The target is a mobilization protein from Bacteroidales, or possibly one domain of it. Its site is largely helical, with a long stretch of nonpolar and aromatic side chains next to a charged patch and a few strands. The binder is a 75-residue minibinder with two helices.

Target sequence: MKALERRNEELQDRILELEEEARQREYQQAKQIQEIKTAYEQQNSKLSEFVDFVKRYFPYVEKLMPTIKFLRDTLNLGDAIIRKLCTFKDVSIKGELYSREFNQHFRADGAVCSLKQDTEGKFDFKIDGVSHVSWFRRKKDEFMQALGMPTRKQDKGIRL

Starting binder: EEEEEAEAEDDEADEADEELGAALFEFIMAYMSLQDLQKSSSSGDVEDRLTVMNRAVRAMSRFVRVLRKMLGILQ

Predicted complex (target, then binder):
Amino acid sequence: MKALERRNEELQDRILELEEEARQREYQQAKQIQEIKTAYEQQNSKLSEFVDFVKRYFPYVEKLMPTIKFLRDTLNLGDAIIRKLCTFKDVSIKGELYSREFNQHFRADGAVCSLKQDTEGKFDFKIDGVSHVSWFRRKKDEFMQALGMPTRKQDKGIRL
Amino acid sequence: EEEEEAEAEDDEADEADEELGAALFEFIMAYMSLQDLQKSSSSGDVEDRLTVMNRAVRAMSRFVRVLRKMLGILQ
């Protein structure tokens, strides 16, 4: 009988300990959630301030974003090349360039590339002084001619 | 006839231009990542959103510092 009573007291003490531990875990979890939420709100406020500053004093950055996305996602240019293009200086590119229009790669052997802003404020990717669209179309014509296949110019029946 | 003296002057300008280019690129990448994250509507990943947000704040702070240094208008 005494051994059972002592064991019952030990179990009651254990239950109280487990209940306190559960309350502490709930409190710590709630505290962590609130700290993360506060940190998120603070960072979001800082972000808004920086975006507003850039939009106000450097509005060209918003017009550049679609062009940078195109270079990365469509042309598959590496980050190092895109960083150099962001200096707005000429960049010599050697390697394979992907054309979505033709679903094929064309080799550039030291092609001089740059980002140029047009009169509407949009950025174009220039390759050897012409728009990338024109550059790829010329490369496709050269590829077809090397294979002895007709090009759009040959379809017009003019041979000069 | 290439001259070494011209390259030395380009080295100083190239360092400032490269710092601007890197900061601008990182700013744009961070901003685009935030837009993609907001469109995903993943409400369960607050910690992941905070991680992307912190990276964006760091990239944007760096870009703002580079721009202020280039303008030379600050104390």

The binder's first helix lies against target residues including Val61, Leu64, Met65 and Arg83, while its second runs from the target's Tyr40 past Leu47 and Phe50 to Phe58. All structures and binding outcomes here are computational estimates, and none has been measured. Each mutant is compared with the parent sequence, the best design so far, and every change is made in the binder.

The first mutant combines Phe27 to Trp, Arg49 to Phe and Leu50 to Met, and computed binding holds level. The binder shifts, and the larger ring at 27 trades the target's Val54, Val61 and Met65 for Phe50 and Val51. Phe49 and Met50 both pack on the target's Tyr40. One set of nonpolar contacts appears to stand in for another, and the parent sequence is kept.

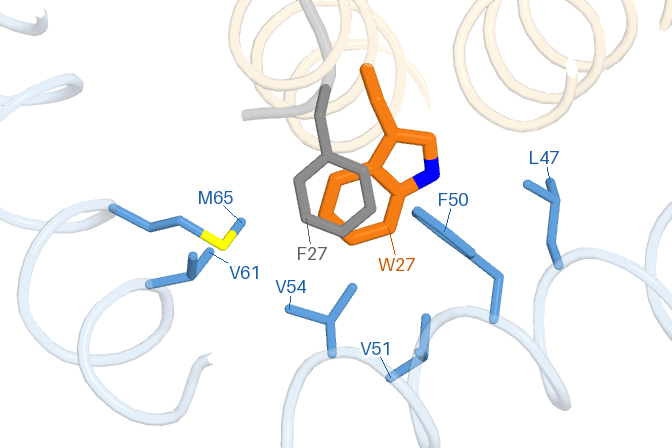
Phe27 to Trp near the target's Phe50, Val51, Val54 and Met65, with the old side chain gray, the new one orange and target residues blue. In every panel, a dashed line is a polar contact in that particular model; the text follows the consensus of the predictions, so the two can differ.

With Leu24 to Phe, Phe27 to His and Ser61 to Ala, computed binding goes down sharply, and no reliable complex emerges. In the parent sequence, Leu24 and Phe27 share a nonpolar patch around the target's Val61. Adding bulk at one position and polarity at the other may spoil that fit.

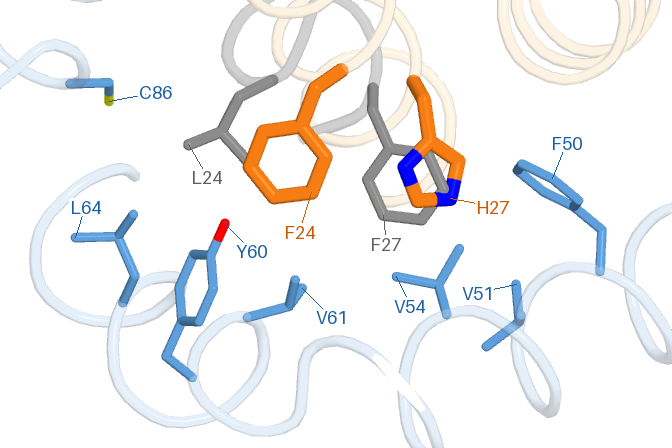
Leu24 to Phe and Phe27 to His, with the target's Val54, Val61 and Leu64.

Phe25 to Tyr together with Glu26 to Asp makes a better predicted binder. Tyr25 still packs on the target's Ile82 and Arg83 and adds a hydrogen bond to Asp79, as suits a hydroxyl-bearing ring at a partly polar site. The shorter Asp26 preserves the salt bridge to the target's Arg83. The binder's Glu7 and Glu9 also gain backbone hydrogen bonds to a target strand, so the gain has several possible sources. This mutant becomes the parent sequence.

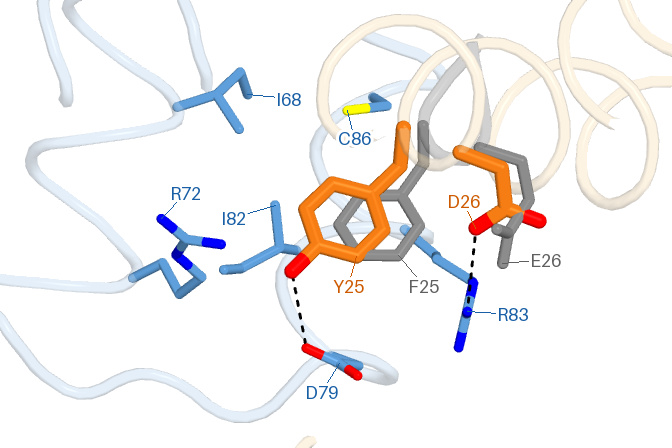
Phe25 to Tyr and Glu26 to Asp beside the target's Asp79, Ile82 and Arg83.

Changing Ala6 to Leu and Leu67 to His leaves computed binding about where it was. In a shifted pose, Leu6 in the binder's leading loop packs on the target's Leu77 and Leu97, while His67 gives up the leucine's contacts with Phe53 and Phe58. Gain and loss may cancel, and neither change is kept.

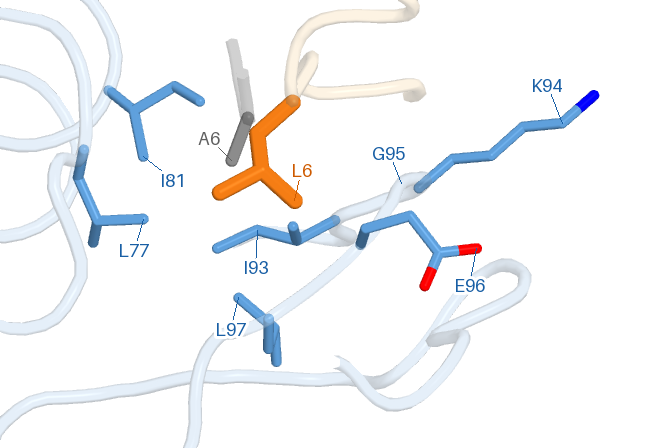
Ala6 to Leu near the target's Leu77, Gly95, Glu96 and Leu97.

The mutant carrying Glu9 to Gln, Gly21 to Phe and Arg49 to Tyr is a poorer predicted binder. Phe21 finds the target's Cys86 and Thr87, and Tyr49 finds Tyr40. However, the binder moves, losing its strand hydrogen bonds and the salt bridge from Asp17 to the target's Lys89. A ring in place of glycine may push the first helix out of position.

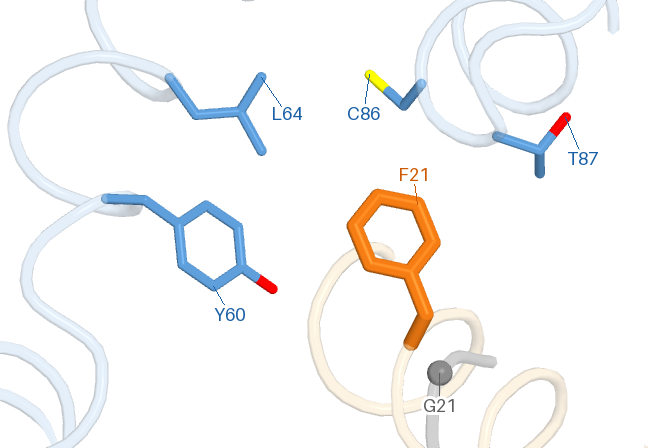
Gly21 to Phe by the target's Cys86 and Thr87, with the old binder laid onto the new pose.

Glu7 to Gln, Gly21 to Tyr and Tyr25 to Lys together send computed binding far down. No dependable pose is available to inspect. Lysine removes the ring that packed on the target's Ile68 and Ile82 and may bring positive charge near Arg83, while position 21 again has a bulky residue to accommodate.

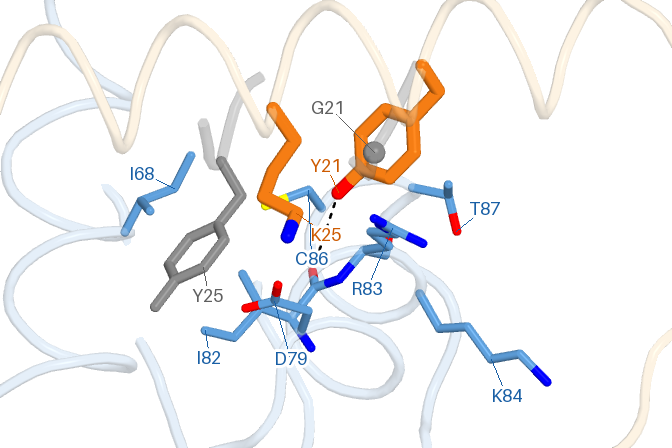
Tyr25 to Lys and Gly21 to Tyr, with the target's Asp79, Ile82, Arg83 and Cys86.

Ala22 to Glu with Met29 to Tyr gives a much poorer predicted binder. The new side chains pack on the same target residues as the old, Arg83 and Arg72 respectively, and Glu22 forms no salt bridge. A few contacts vanish elsewhere, but they hardly explain so large a fall.

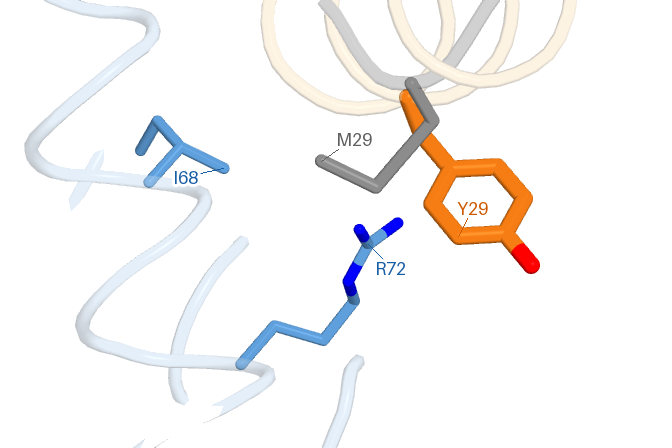
Met29 to Tyr next to the target's Ile68 and Arg72.

Computed binding is essentially unchanged by Met29 to Gln and Val64 to Phe. The glutamine replaces packing on the target's Arg72 with a hydrogen bond, and Phe64 keeps the target's Phe53 while exchanging Phe50 for Phe58. Each finds suitable partners, but the parent sequence stands.

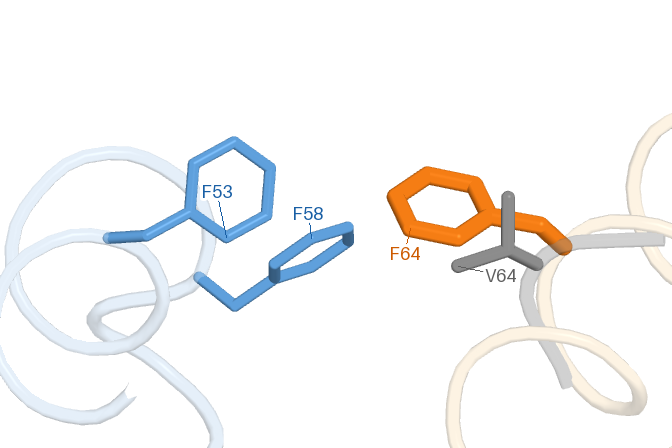
Val64 to Phe with the target's Phe53 and Phe58, the old binder laid onto the new pose.

A mutant with Leu24 to Ile, Leu50 to Phe and Ser61 to Asn is neither a better nor a poorer predicted binder, and is set aside. Of the leucine's target partners, Ile24 retains only Cys86. Phe50 moves to the target's Gln43, and Asn61 has no stable partner. The binder resettles, and new packing by its Phe27 and Tyr31 may compensate.

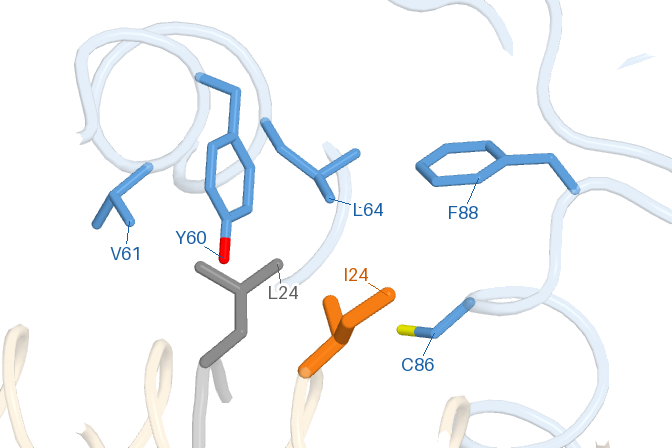
Leu24 to Ile among the target's Val61, Leu64, Cys86 and Phe88.

After Ala8 to Ser and Leu67 to Val, computed binding stays much the same, as does the choice of parent sequence. Valine still reaches the target's Phe53 and Phe58, while Ser8 lets go of Lys84. The loop's strand hydrogen bonds disappear as its Asp14 pairs with the target's Lys89, suggesting that those bonds are dispensable.

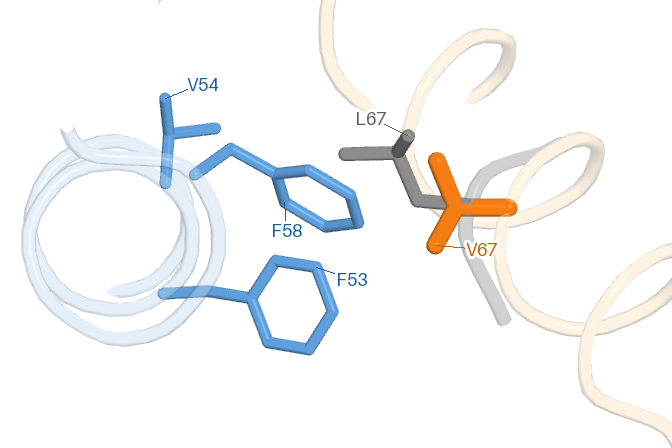
Leu67 to Val facing the target's Phe53, Val54 and Phe58.

Computed binding goes down steeply with Asp11 to Asn, Ile28 to Lys and Ser61 to Tyr, and the complex cannot be modelled with confidence. Ile28 had rested on the target's Leu64, Met65 and Ile68, where burying a charge would be costly. That is a plausible cause, although Tyr61 could also crowd the target's Phe50.

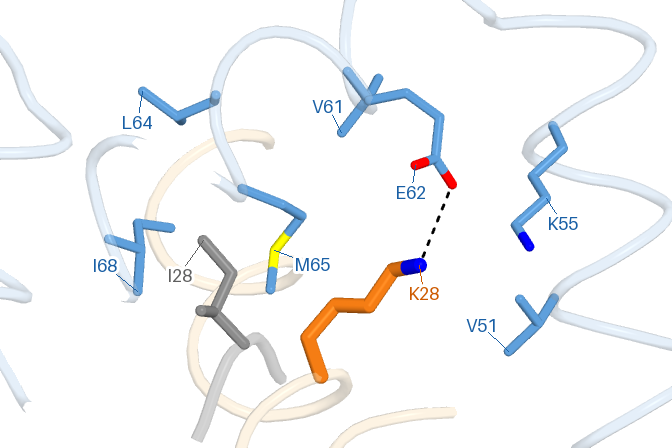
Ile28 to Lys near the target's Leu64, Met65 and Ile68.

Val57 to Ala and Val64 to Thr make little difference to computed binding and are not retained. Ala57 leaves the target's Gln43, Lys46 and Leu47 for Phe50, and Thr64 only grazes Phe58. Added packing by the first helix may offset the thinner contact along the second.

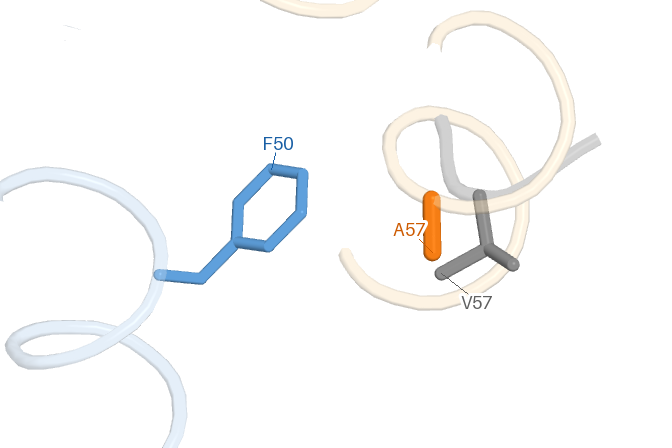
Val57 to Ala beside the target's Phe50, with the old binder laid onto the new pose.

Combining Asp26 to Gln, Arg49 to Ile and Phe63 to Met lowers computed binding. Neutral Gln26 loses the salt bridge to the target's Arg83, and Met63 keeps Val54 but loses Val61. Ile49 remains as peripheral as the arginine was. The lost charge pair is a likely contributor.

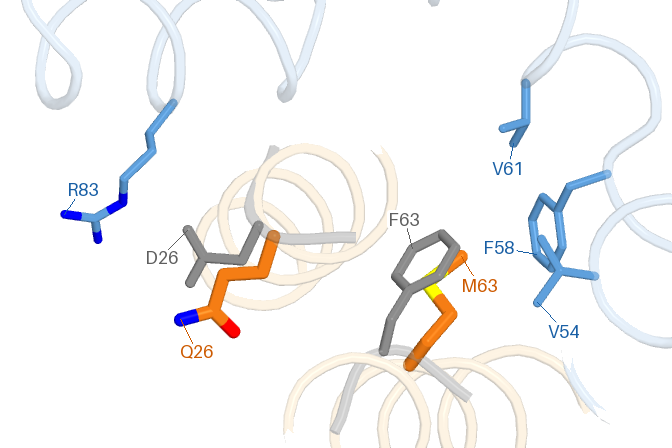
Phe63 to Met and Asp26 to Gln, with the target's Val54, Val61 and Arg83.

Asp26 to Trp paired with Val57 to Trp yields a poorer predicted binder. Trp26 merely brushes the target's Asp79 and Arg83, and Trp57, for all its size, keeps Gln43 and Leu47 but loses Lys46. The result again fits a preference for an acid at 26, though neither change is tested alone.

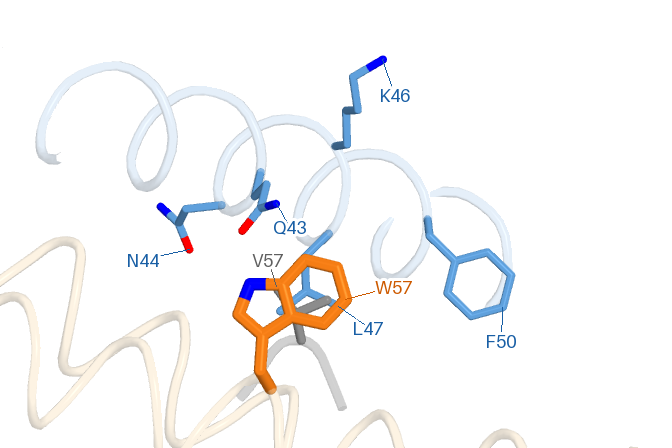
Val57 to Trp near the target's Gln43, Lys46 and Leu47.

For Ala22 to Met and Glu47 to Tyr, computed binding goes down. Met22 packs on the target's Arg83 as alanine did, and Tyr47 gains packing on Ile36, but the binder's Glu9 and Tyr31 lose contacts. Both larger residues tried at 22 accompany a decline, which hints at limited room.

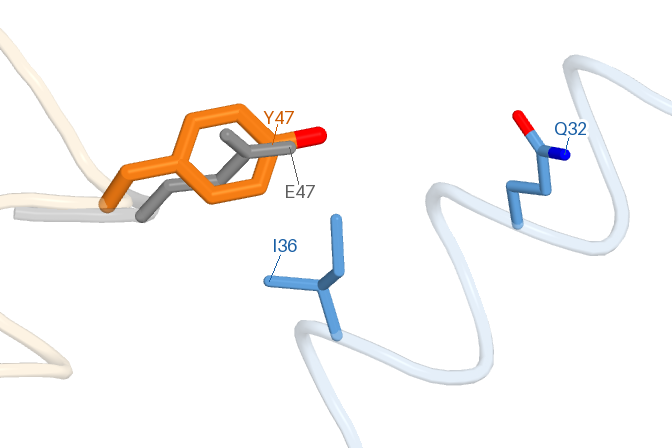
Glu47 to Tyr by the target's Gln32 and Ile36.

The mutant with Ile28 to Leu, Val46 to Phe and Met60 to Ala is a far better predicted binder. Leu28 stays on the target's Leu64 and Met65. Phe46 reaches Ile33 and Lys37 of the target, where valine touched Ile36, and Ala60 keeps only Phe50, giving up Leu47 and Val51. A ring at one end and less bulk in the middle may seat the second helix more snugly, but the contributions cannot be separated. All three changes enter the parent sequence.

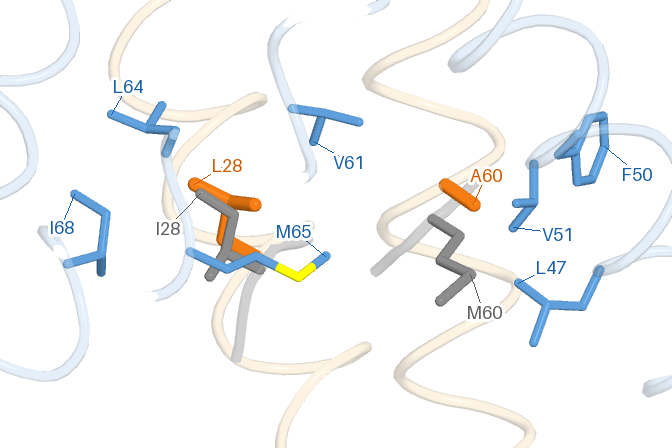
Ile28 to Leu and Met60 to Ala, with the target's Phe50, Val51, Leu64 and Met65.

With Asp11 to Arg, Leu50 to Tyr and Val57 to Ala, computed binding goes down heavily. Position 11 has no lasting contact before or after. As the pose shifts, Tyr50 abandons the target's Ile36, Ala39 and Tyr40, and Ala57 loses its hold entirely. Ala57 was tolerated in an earlier mutant, so the fall may reflect Tyr50, the new charge, or too little bulk now that position 60 is also alanine.

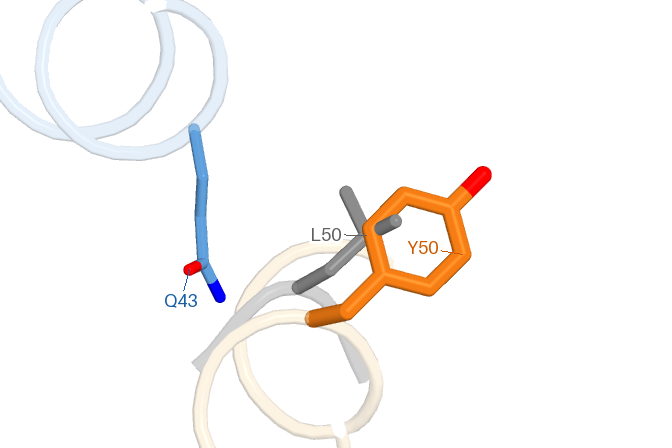
Leu50 to Tyr near the target's Gln43, with the old binder laid onto the new pose.

The best design therefore carries Phe25 to Tyr, Glu26 to Asp, Ile28 to Leu, Val46 to Phe and Met60 to Ala. It is a far better predicted binder than the start, with a confidently modelled interface.

Final binder: EEEEEAEAEDDEADEADEELGAALYDFLMAYMSLQDLQKSSSSGDFEDRLTVMNRAVRAASRFVRVLRKMLGILQ

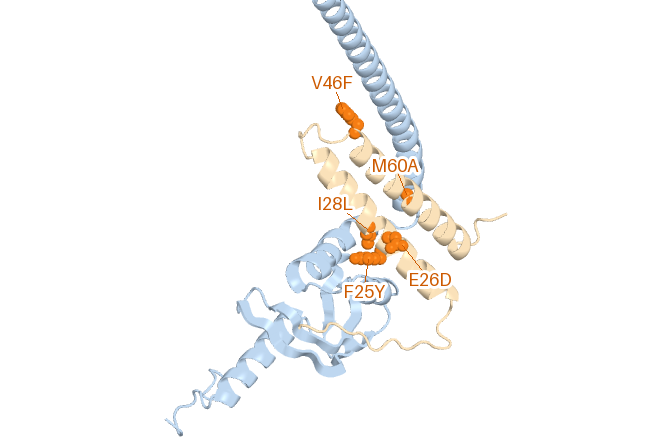
The final complex, with the target pale blue, the binder pale orange and side chains that differ from the start as orange spheres.

The predictions favor two helices with well-fitted nonpolar faces and a few polar partners at the edge. On the binder's first helix, they favor aliphatic residues at 24 and 28 against the target's Leu64, a hydrophobic ring at 27, tyrosine at 25 to pack and hydrogen-bond to the target's Asp79, and acids at 17 and 26 for its Lys89 and Arg83. On the second, they favor Phe46 against the target's Ile33 and Lys37, nonpolar residues at 50, 53 and 57 along its helix, and a small Ala60 facing its Phe50. Hydrophobic residues at 63, 64 and 67 cover the target's Phe53, Val54 and Phe58, with some latitude at 64 and 67.

The changes to avoid are bulk at 21 or 22, lysine at 25 or 28, loss of the acid at 26, and tyrosine at 50 or 61. Since every mutant combines several changes, these preferences remain inferences about individual positions.